# Editing a minibinder against a pentatricopeptide repeat protein

The target is a pentatricopeptide repeat-containing protein from Pentapetalae.

Target sequence: MKQVVQKARLTPRPVIVMKVMATLRANREIWKAVELIEFLERKGIPVGFESYELVVEGCLECCEYVLTGKVIVAMTERGFIPYIRVRQKVVEGLVNVNEFKLAYSVRESFAELGS

Starting binder sequence: GLEEKIDEVEKQIEELLEILEKIGKKMEKLKKELIKDLRKDKDGELNGKIKKQFEELIKLNEKVSPLADELVEKMKEKVDLYNAYKAEIAAENN

In silico complex, binder last:
């Protein structure tokens, strides 16, 4: 019985996706990394927790707290739970830039994940 | 065919990753050196060195955005080619 065999090199392998995200993060091109995640999700290519975490850390490193919140929403919609350190940093960053409504909303979404 | 096109795009992705990794490492090293010199500069003694350090970082950084754009575009191309390949295989199995 012959099945459709998809060669590993042809797939957008998770390790390659992760390497691309790490490279964009290291070069401070984090907006492009976020755009790529959105593209991959639209095209049905699964994006793993490690890639989301790399991009969230990059957003925080670049002080892009609003962008961080956007990525975290995408993370939680996929059922991924950001590390506690990340959750604390994003809420603090949003407060520090006077994004109070977003900071509260993000914090409340973490409370719902913990229930 | 689609397999050969995907392989070509993968090679281009790998090349772009190598280039960007080299640039990123070089910039990180230069940034650390520049910050150290900025902190210890007294009465402009390091102004000439600092000017050259800024100029080199600016020049390197100008290369990053277009290379990162190309990397993202090649990743998008690979994904589209892969989805076309999957569709072709699915049609052959009907």
């Amino acid at each position: 019985m012959k099945q459709v065999v998809q060669k590993a090199r042809l797939t957008p392998r998770p390790v390659i996706v992760m390497k691309v995200m790490a490279t964009l993060r290291a070069n401070r091109e984090i907006w492009k990394a976020v755009e790529l995640i959105e593209f991959l999700e639209r095209k049905g290519i699964p994006v793993g927790f490690e890639s989301y975490e790399l991009v969230v850390e990059g957003c925080l490193e670049c002080c892009e707290y609003v962008l961080t919140g956007k990525v975290i929403v995408a993370m939680t919609e996929r059922g991924f739970i950001p590390y506690i350190r990340v959750r604390q940093k994003v809420v603090e960053g949003l407060v520090n830039v006077n994004e109070f409504k977003l900071a509260y909303s993000v914090r409340e979404s973490f409370a719902e994940l913990g229930s | 065919g689609l397999e050969e096109k995907i392989d070509e795009v993968e090679k281009q992705i790998e090349e772009l990753l190598e280039i960007l990794e080299k640039i990123g490492k070089k910039m990180e090293k230069l940034k650390k050196e520049l910050i150290k010199d900025l902190r210890k500069d007294k009465d402009g003694e390091l102004n000439g060195k600092i000017k050259k350090q800024f100029e080199e970082l600016i020049k390197l950084n100008e290369k990053v955005s277009p290379l990162a754009d190309e990397l993202v575009e090649k990743m998008k191309e690979k994904v589209d080619l892969y989805n076309a390949y999957k569709a072709e295989i699915a049609a052959e199995n009907n």

All structures and binding effects described here come from computer prediction, not from experiments.

## 1. Position 78

The first mutant changes K to Y at position 78, in the binder's second helix. The lysine hydrogen-bonds to the backbone of T11 in a target loop.

The edit is predicted to stabilize the complex, and this mutant becomes the baseline. Y78 rests against the target's P12 and I16 and hydrogen-bonds to the backbone of R13. Tyrosine probably suits the spot because its ring covers nonpolar surface while its hydroxyl can still bond to the loop.

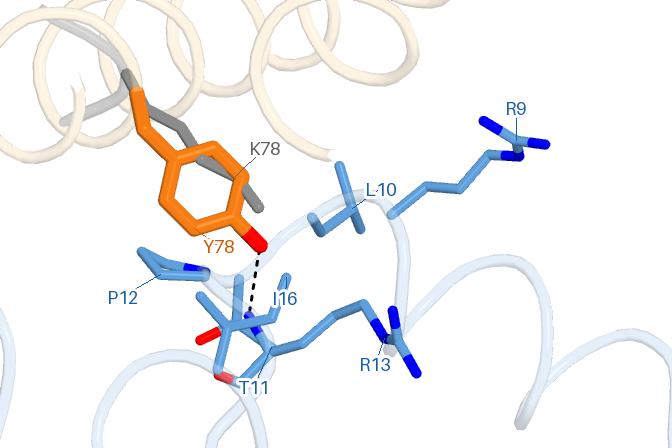
K to Y at position 78 beside target residues R9 to R13 and I16, with the old side chain gray, the new one orange and the target blue. Here and below, any dashes link polar atoms that lie close in one sampled model; the text counts only contacts that most of the models share.

## 2. Positions 5 and 65

Two edits come together: K to Q at position 5 and S to D at position 65. The binder's K5 has no lasting contact with the target, while S65 hydrogen-bonds to the target's K32.

The pair is predicted to be neutral, so the baseline stands. Q5 also stays out of contact. D65 forms a salt bridge with K32 but sits near the target's negatively charged E29, which may offset the attraction.

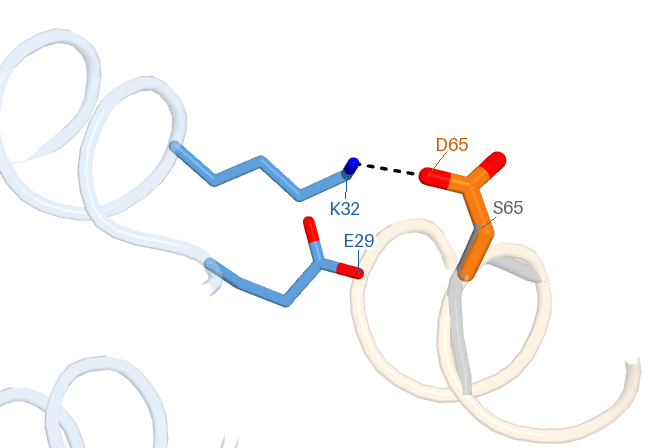
S to D at position 65, with the target's E29 and K32.

## 3. Position 65

This mutant makes S to D at position 65 alone, again replacing the serine that bonds to the target's K32.

It ranks level with the baseline and is not kept. The same salt bridge and the same nearby E29 appear. Facing target residues of opposite charge, aspartate seems to offer no net advantage over an uncharged hydroxyl.

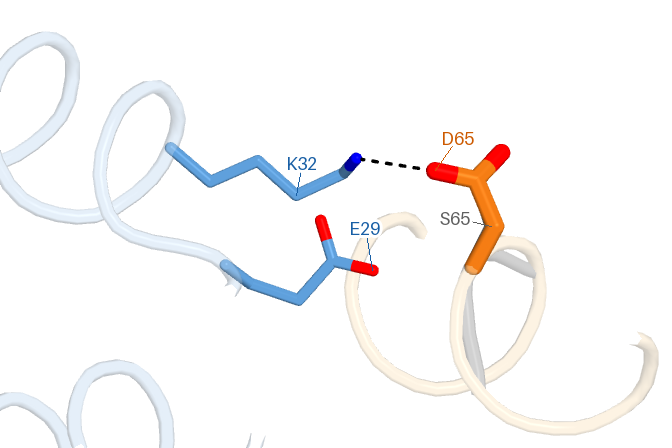
The lone S to D edit at position 65, next to target residues E29 and K32.

## 4. Positions 10 and 83

The edits are E to L at position 10, in the first helix, and N to D at position 83, in the second. E10 forms a salt bridge with the target's R13 and touches I16. N83 hydrogen-bonds to the backbone of the target's K43.

The predicted effect is neutral, and neither edit is retained. L10 of the binder keeps the I16 contact without the salt bridge, while D83 gains a salt bridge to K43. The loss and gain may cancel, or both may matter little.

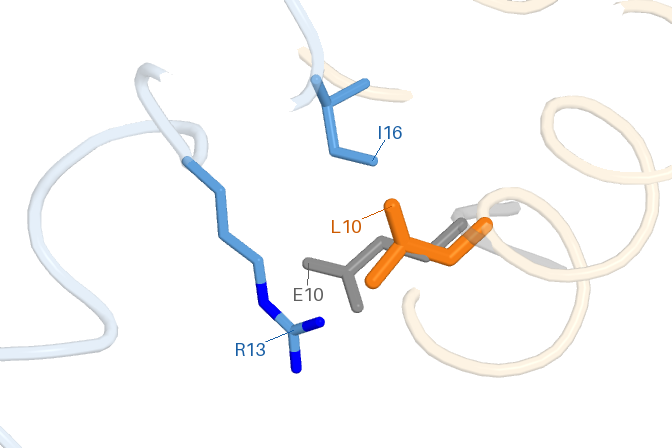
E to L at position 10, with the target's R13 and I16.

## 5. Positions 24 and 80

Next come G to H at position 24 and D to E at position 80. G24 only grazes the target's N27, and D80 makes a salt bridge with its K43.

The mutant ranks about the same, leaving the baseline in place. H24 touches the target's A26 and bonds to its backbone, and E80 preserves the salt bridge. Meanwhile, the first helix loses polar links to the target's R13, N27 and R28, possibly offsetting what histidine adds.

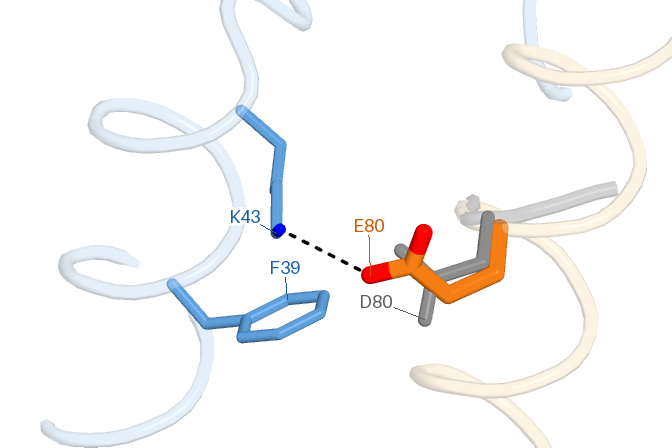
D to E at position 80, near the target's F39 and K43.

## 6. Positions 17 and 75

This mutant combines L to S at position 17 with M to G at position 75. L17 lies against the target's K19, V20 and T23. From the other helix, M75 reaches the target's I16, V17, V20 and L36.

Together they are predicted to destabilize the complex severely, and both are dropped. S17 retains only K19, and G75 hardly reaches L36. Stripping two large nonpolar side chains from around V20 probably leaves a cavity, and glycine can also weaken a helix. Their shares of the loss cannot be separated.

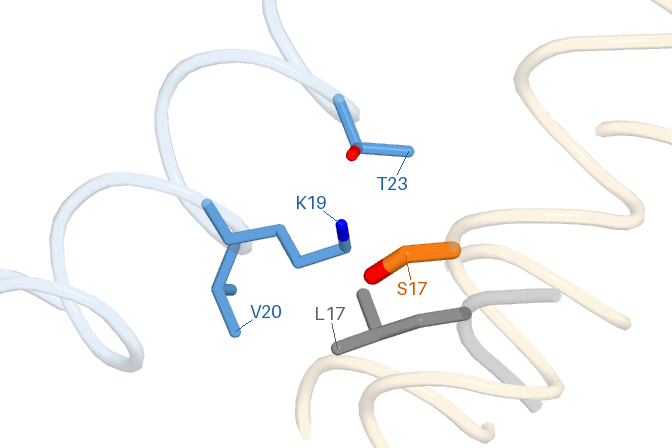
L to S at position 17, facing the target's K19, V20 and T23.

## 7. Positions 20 and 23

Here the first helix receives L to R at position 20 and I to V at position 23. L20 touches the target's T23 and makes a backbone hydrogen bond to N27, which the binder's I23 just brushes.

The mutant ranks far worse and is discarded. R20 still contacts T23 and bonds to N27, while V23 makes no consistent contact. The binder also loses the salt bridge from its E28 to the target's R28, and its V64 leaves N27. A long, charged side chain may unsettle this region, though the smaller valine could contribute.

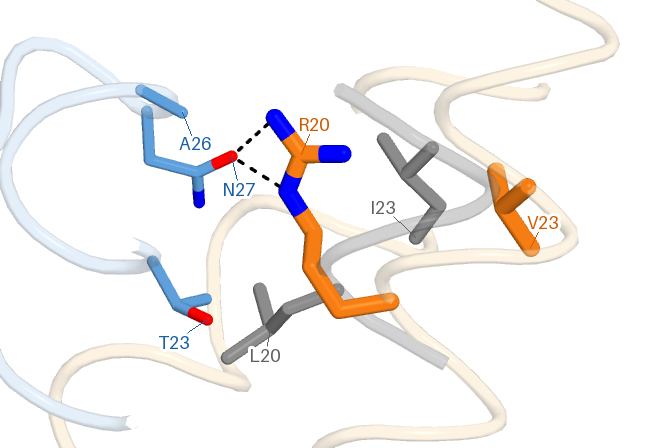
L to R at position 20 and I to V at position 23, with the target's T23, A26 and N27.

## 8. Positions 64 and 71

The second helix takes V to A at position 64 and L to Y at position 71. V64 sits against the target's N27 and E29, and L71 against its V20 and L24.

The predicted effect is strongly negative, so the baseline stays. The mutant cannot be placed reliably on the target, which leaves no trustworthy contacts to interpret. Lost packing at 64 and crowding at 71 are both possible causes.

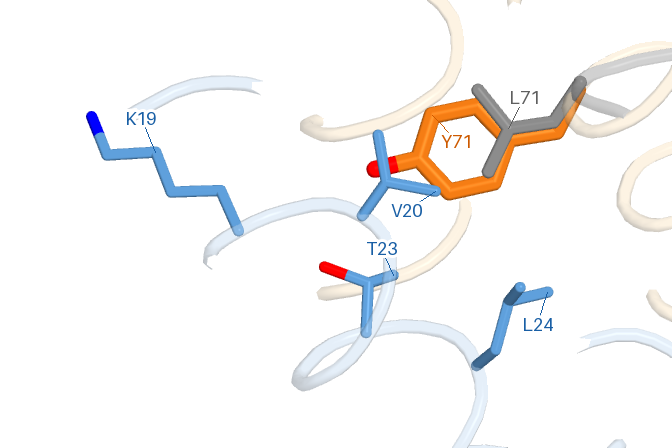
L to Y at position 71, with the target's K19, V20, T23 and L24.

## 9. Positions 80 and 82

D to E at position 80 now accompanies Y to I at position 82. D80 pairs with the target's K43, and Y82 lies along the target loop at L10, T11 and P12.

The combination is predicted to be beneficial, and both edits enter the baseline. E80 holds the salt bridge, and I82 adds R9 to the three loop contacts, although the binder's N83 loses its bond to K43. The compact isoleucine may fit the loop better. Mutant 5 showed no gain with E80, which hints that I82 matters more, but neither edit is tested alone.

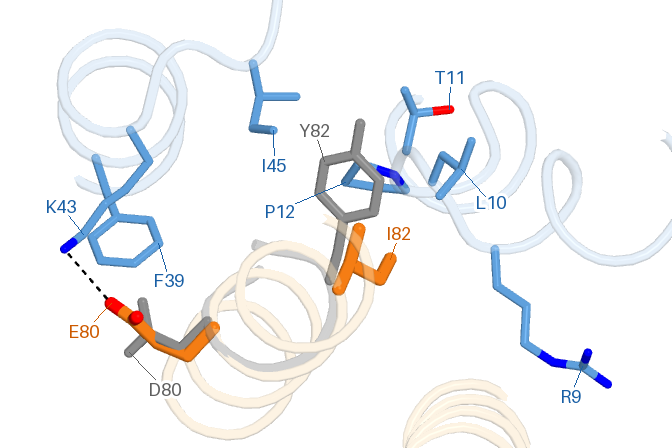
Y to I at position 82 and D to E at position 80, with the target's R9 to P12, F39, K43 and I45.

## 10. Position 85

The single edit is Y to N at position 85, where the tyrosine leans against the target's R9 and L10.

It is predicted to be deleterious and is left behind. N85 hydrogen-bonds to the backbone of R9 but gives up the ring's packing. The binder also seems to shift: its K31 reaches the target's V95 and N96, and its E28 loses the salt bridge to R28. A small polar group is apparently a poor substitute for the ring's broad surface.

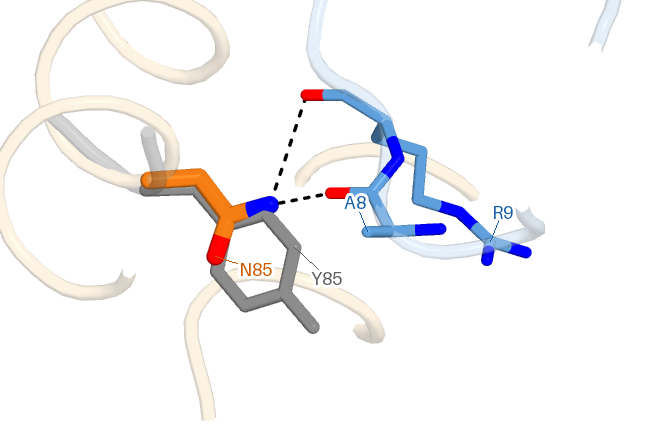
Y to N at position 85 beside the target's A8 and R9, with the old binder overlaid on the new pose.

## 11. Positions 51 and 89

This mutant carries K to E at position 51 and I to V at position 89, both in the second helix. Neither old residue has a persistent target contact in the baseline.

The predicted effect is positive, making this the new baseline. E51 remains out of contact, and V89 only skims the target's Q6. These contacts do not explain the gain, and neither edit can take the credit alone.

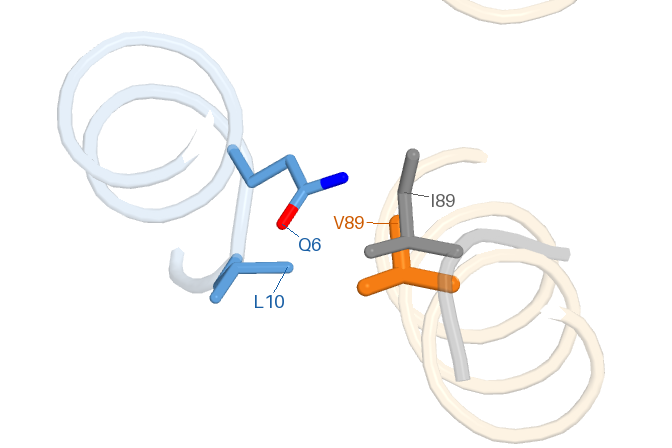
I to V at position 89, with the target's Q6 and L10.

## 12. Positions 3 and 6

Two side chains get shorter: E to D at position 3 and I to V at position 6. Both old residues touch the target's R9, and E3 also forms a salt bridge with it.

The result is predicted to be neutral, and the baseline is unchanged. V6 still meets R9, while D3 has only glancing contact with the target's V5 and R9. The salt bridge from position 3 looks dispensable.

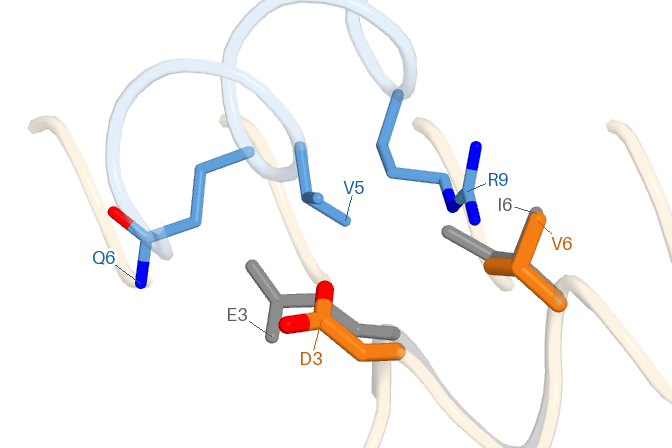
E to D at position 3 and I to V at position 6, near the target's V5, Q6 and R9.

## 13. Position 71

L to Y at position 71 returns, this time alone. The leucine sits against the target's V20 and L24.

This mutant ranks far worse, so leucine stays. Y71 keeps both contacts and adds the target's T23, but the binder's L17 loses its hold on V20 and T23. The larger ring seems to displace a neighbor from a closely packed patch. This edit could therefore be enough to account for mutant 8.

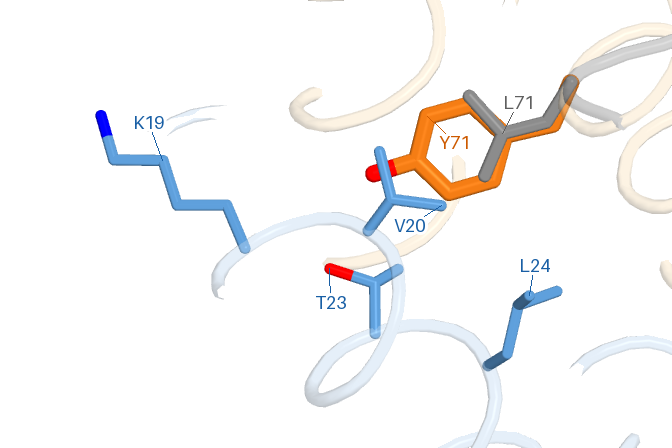
The lone L to Y edit at position 71, among the target's K19, V20, T23 and L24.

## 14. Positions 31 and 89

The edits are K to R at position 31 and V to K at position 89. K31 lies near the target's R28, another positive charge, and V89 makes faint contact with its Q6.

The predicted effect is neutral, and neither is adopted. R31 keeps the same like-charge pairing, and K89 has no regular partner. Little changes at the interface, which fits the outcome.

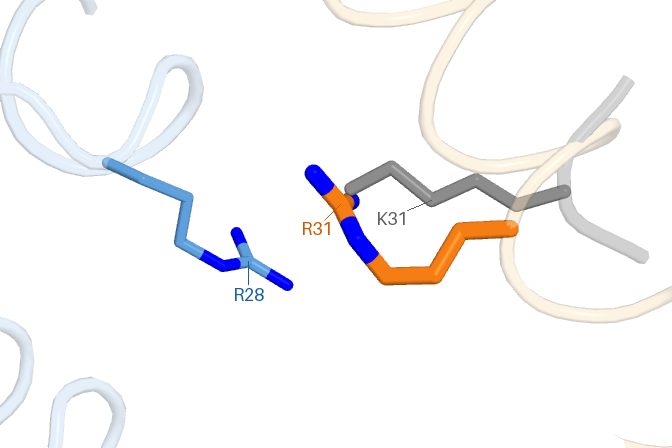
K to R at position 31, beside the target's R28.

## 15. Positions 79 and 89

V to L at position 79 is paired with V to S at position 89. V79 nestles against the target's F39, K43 and I45, while V89 is at the fringe near Q6.

The pair is predicted to be highly deleterious and is not carried forward. L79 adds contacts with the target's P12 and L40, S89 has no stable contact, and the binder's E3 loses its salt bridge to R9. Since position 89 accepted lysine in mutant 14, crowding by leucine is the likelier cause, though it is not isolated.

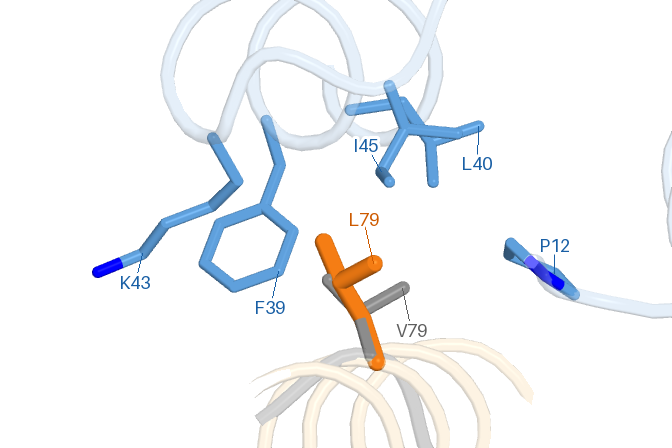
V to L at position 79, with the target's P12, F39, L40, K43 and I45.

## 16. Positions 7 and 10

Two acids become aromatic: D to F at position 7 and E to Y at position 10. D7 forms a salt bridge with the target's R9, and E10 touches its I16.

The mutant is predicted to destabilize the complex, so both acids stay. Y10 contacts I16 and R13 and hydrogen-bonds to the latter, but F7 finds no steady partner. The binder's E3 also lets go of R9, and its M75 loses I16. Removing negative charge beside two target arginines may be costly, as may the added bulk.

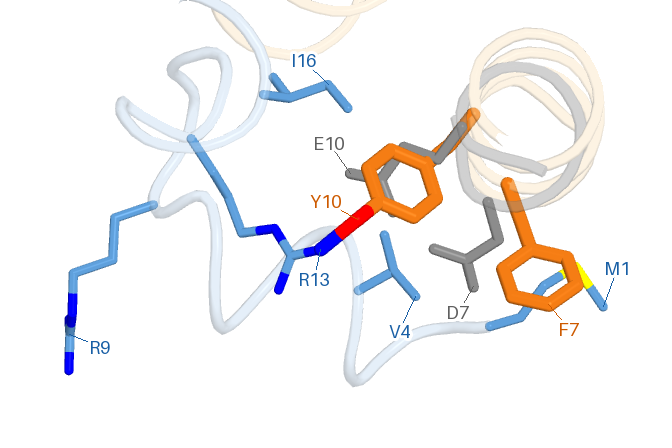
D to F at position 7 and E to Y at position 10, with the target's M1, V4, R9, R13 and I16.

## 17. Position 3

The edit is E to W at position 3, replacing a glutamate that touches the target's R9 and forms a salt bridge with it.

Tryptophan is predicted to be neutral and is not kept. W3 spreads over the target's V5, Q6 and R9, while the binder's E10 picks up a salt bridge to R9. With other acids nearby, position 3 appears free to vary.

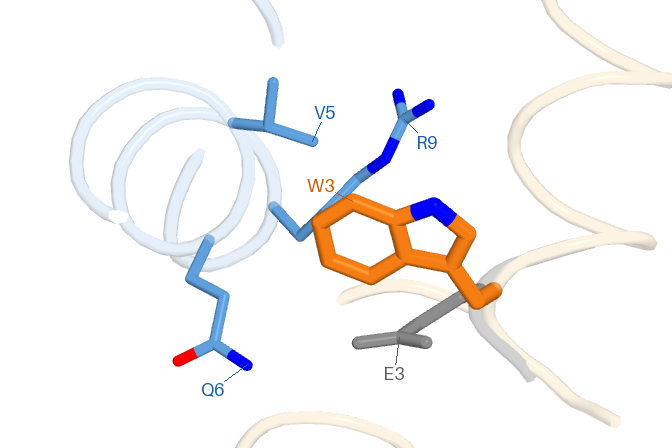
E to W at position 3, against the target's V5, Q6 and R9.

## The best design and what the target wants

Mutant 11 is the best overall and ranks far better than the start, with a confidently predicted interface. It carries Y78 from mutant 1, E80 and I82 from mutant 9, and its own E51 and V89.

Final binder sequence: GLEEKIDEVEKQIEELLEILEKIGKKMEKLKKELIKDLRKDKDGELNGKIEKQFEELIKLNEKVSPLADELVEKMKEYVELINAYKAEVAAENN

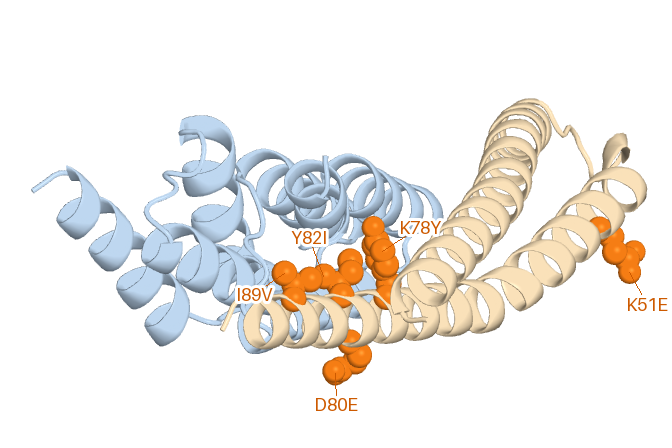
The final complex, with the target pale blue, the binder pale orange and side chains that differ from the start as orange spheres.

The predictions favor a closely fitted nonpolar center. The binder's L17, L71 and M75 surround the target's V20, with L20 against the target's T23 and V79 against its F39 and I45. Along the target stretch from R9 to I16, the favored binder residues are tyrosine at 78 for packing and a backbone hydrogen bond, a compact nonpolar residue at 82, and the ring of Y85.

Around this center, the modelled complex pairs acids with the target's positive charges: D7 with R9, E14 with R13, E28 with R28, D69 with K32 and E80 with K43. Binder positions 3, 65 and 89 appear more flexible in what they accept.

The predictions argue against hollowing out 17 and 75 together, putting tyrosine at 71, or shrinking 85 to a small polar residue. Paired edits also counsel caution with arginine at 20, leucine at 79, and aromatics at 7 and 10. Against this target, a side chain that fits alongside its neighbors is generally favored over one that simply touches more residues.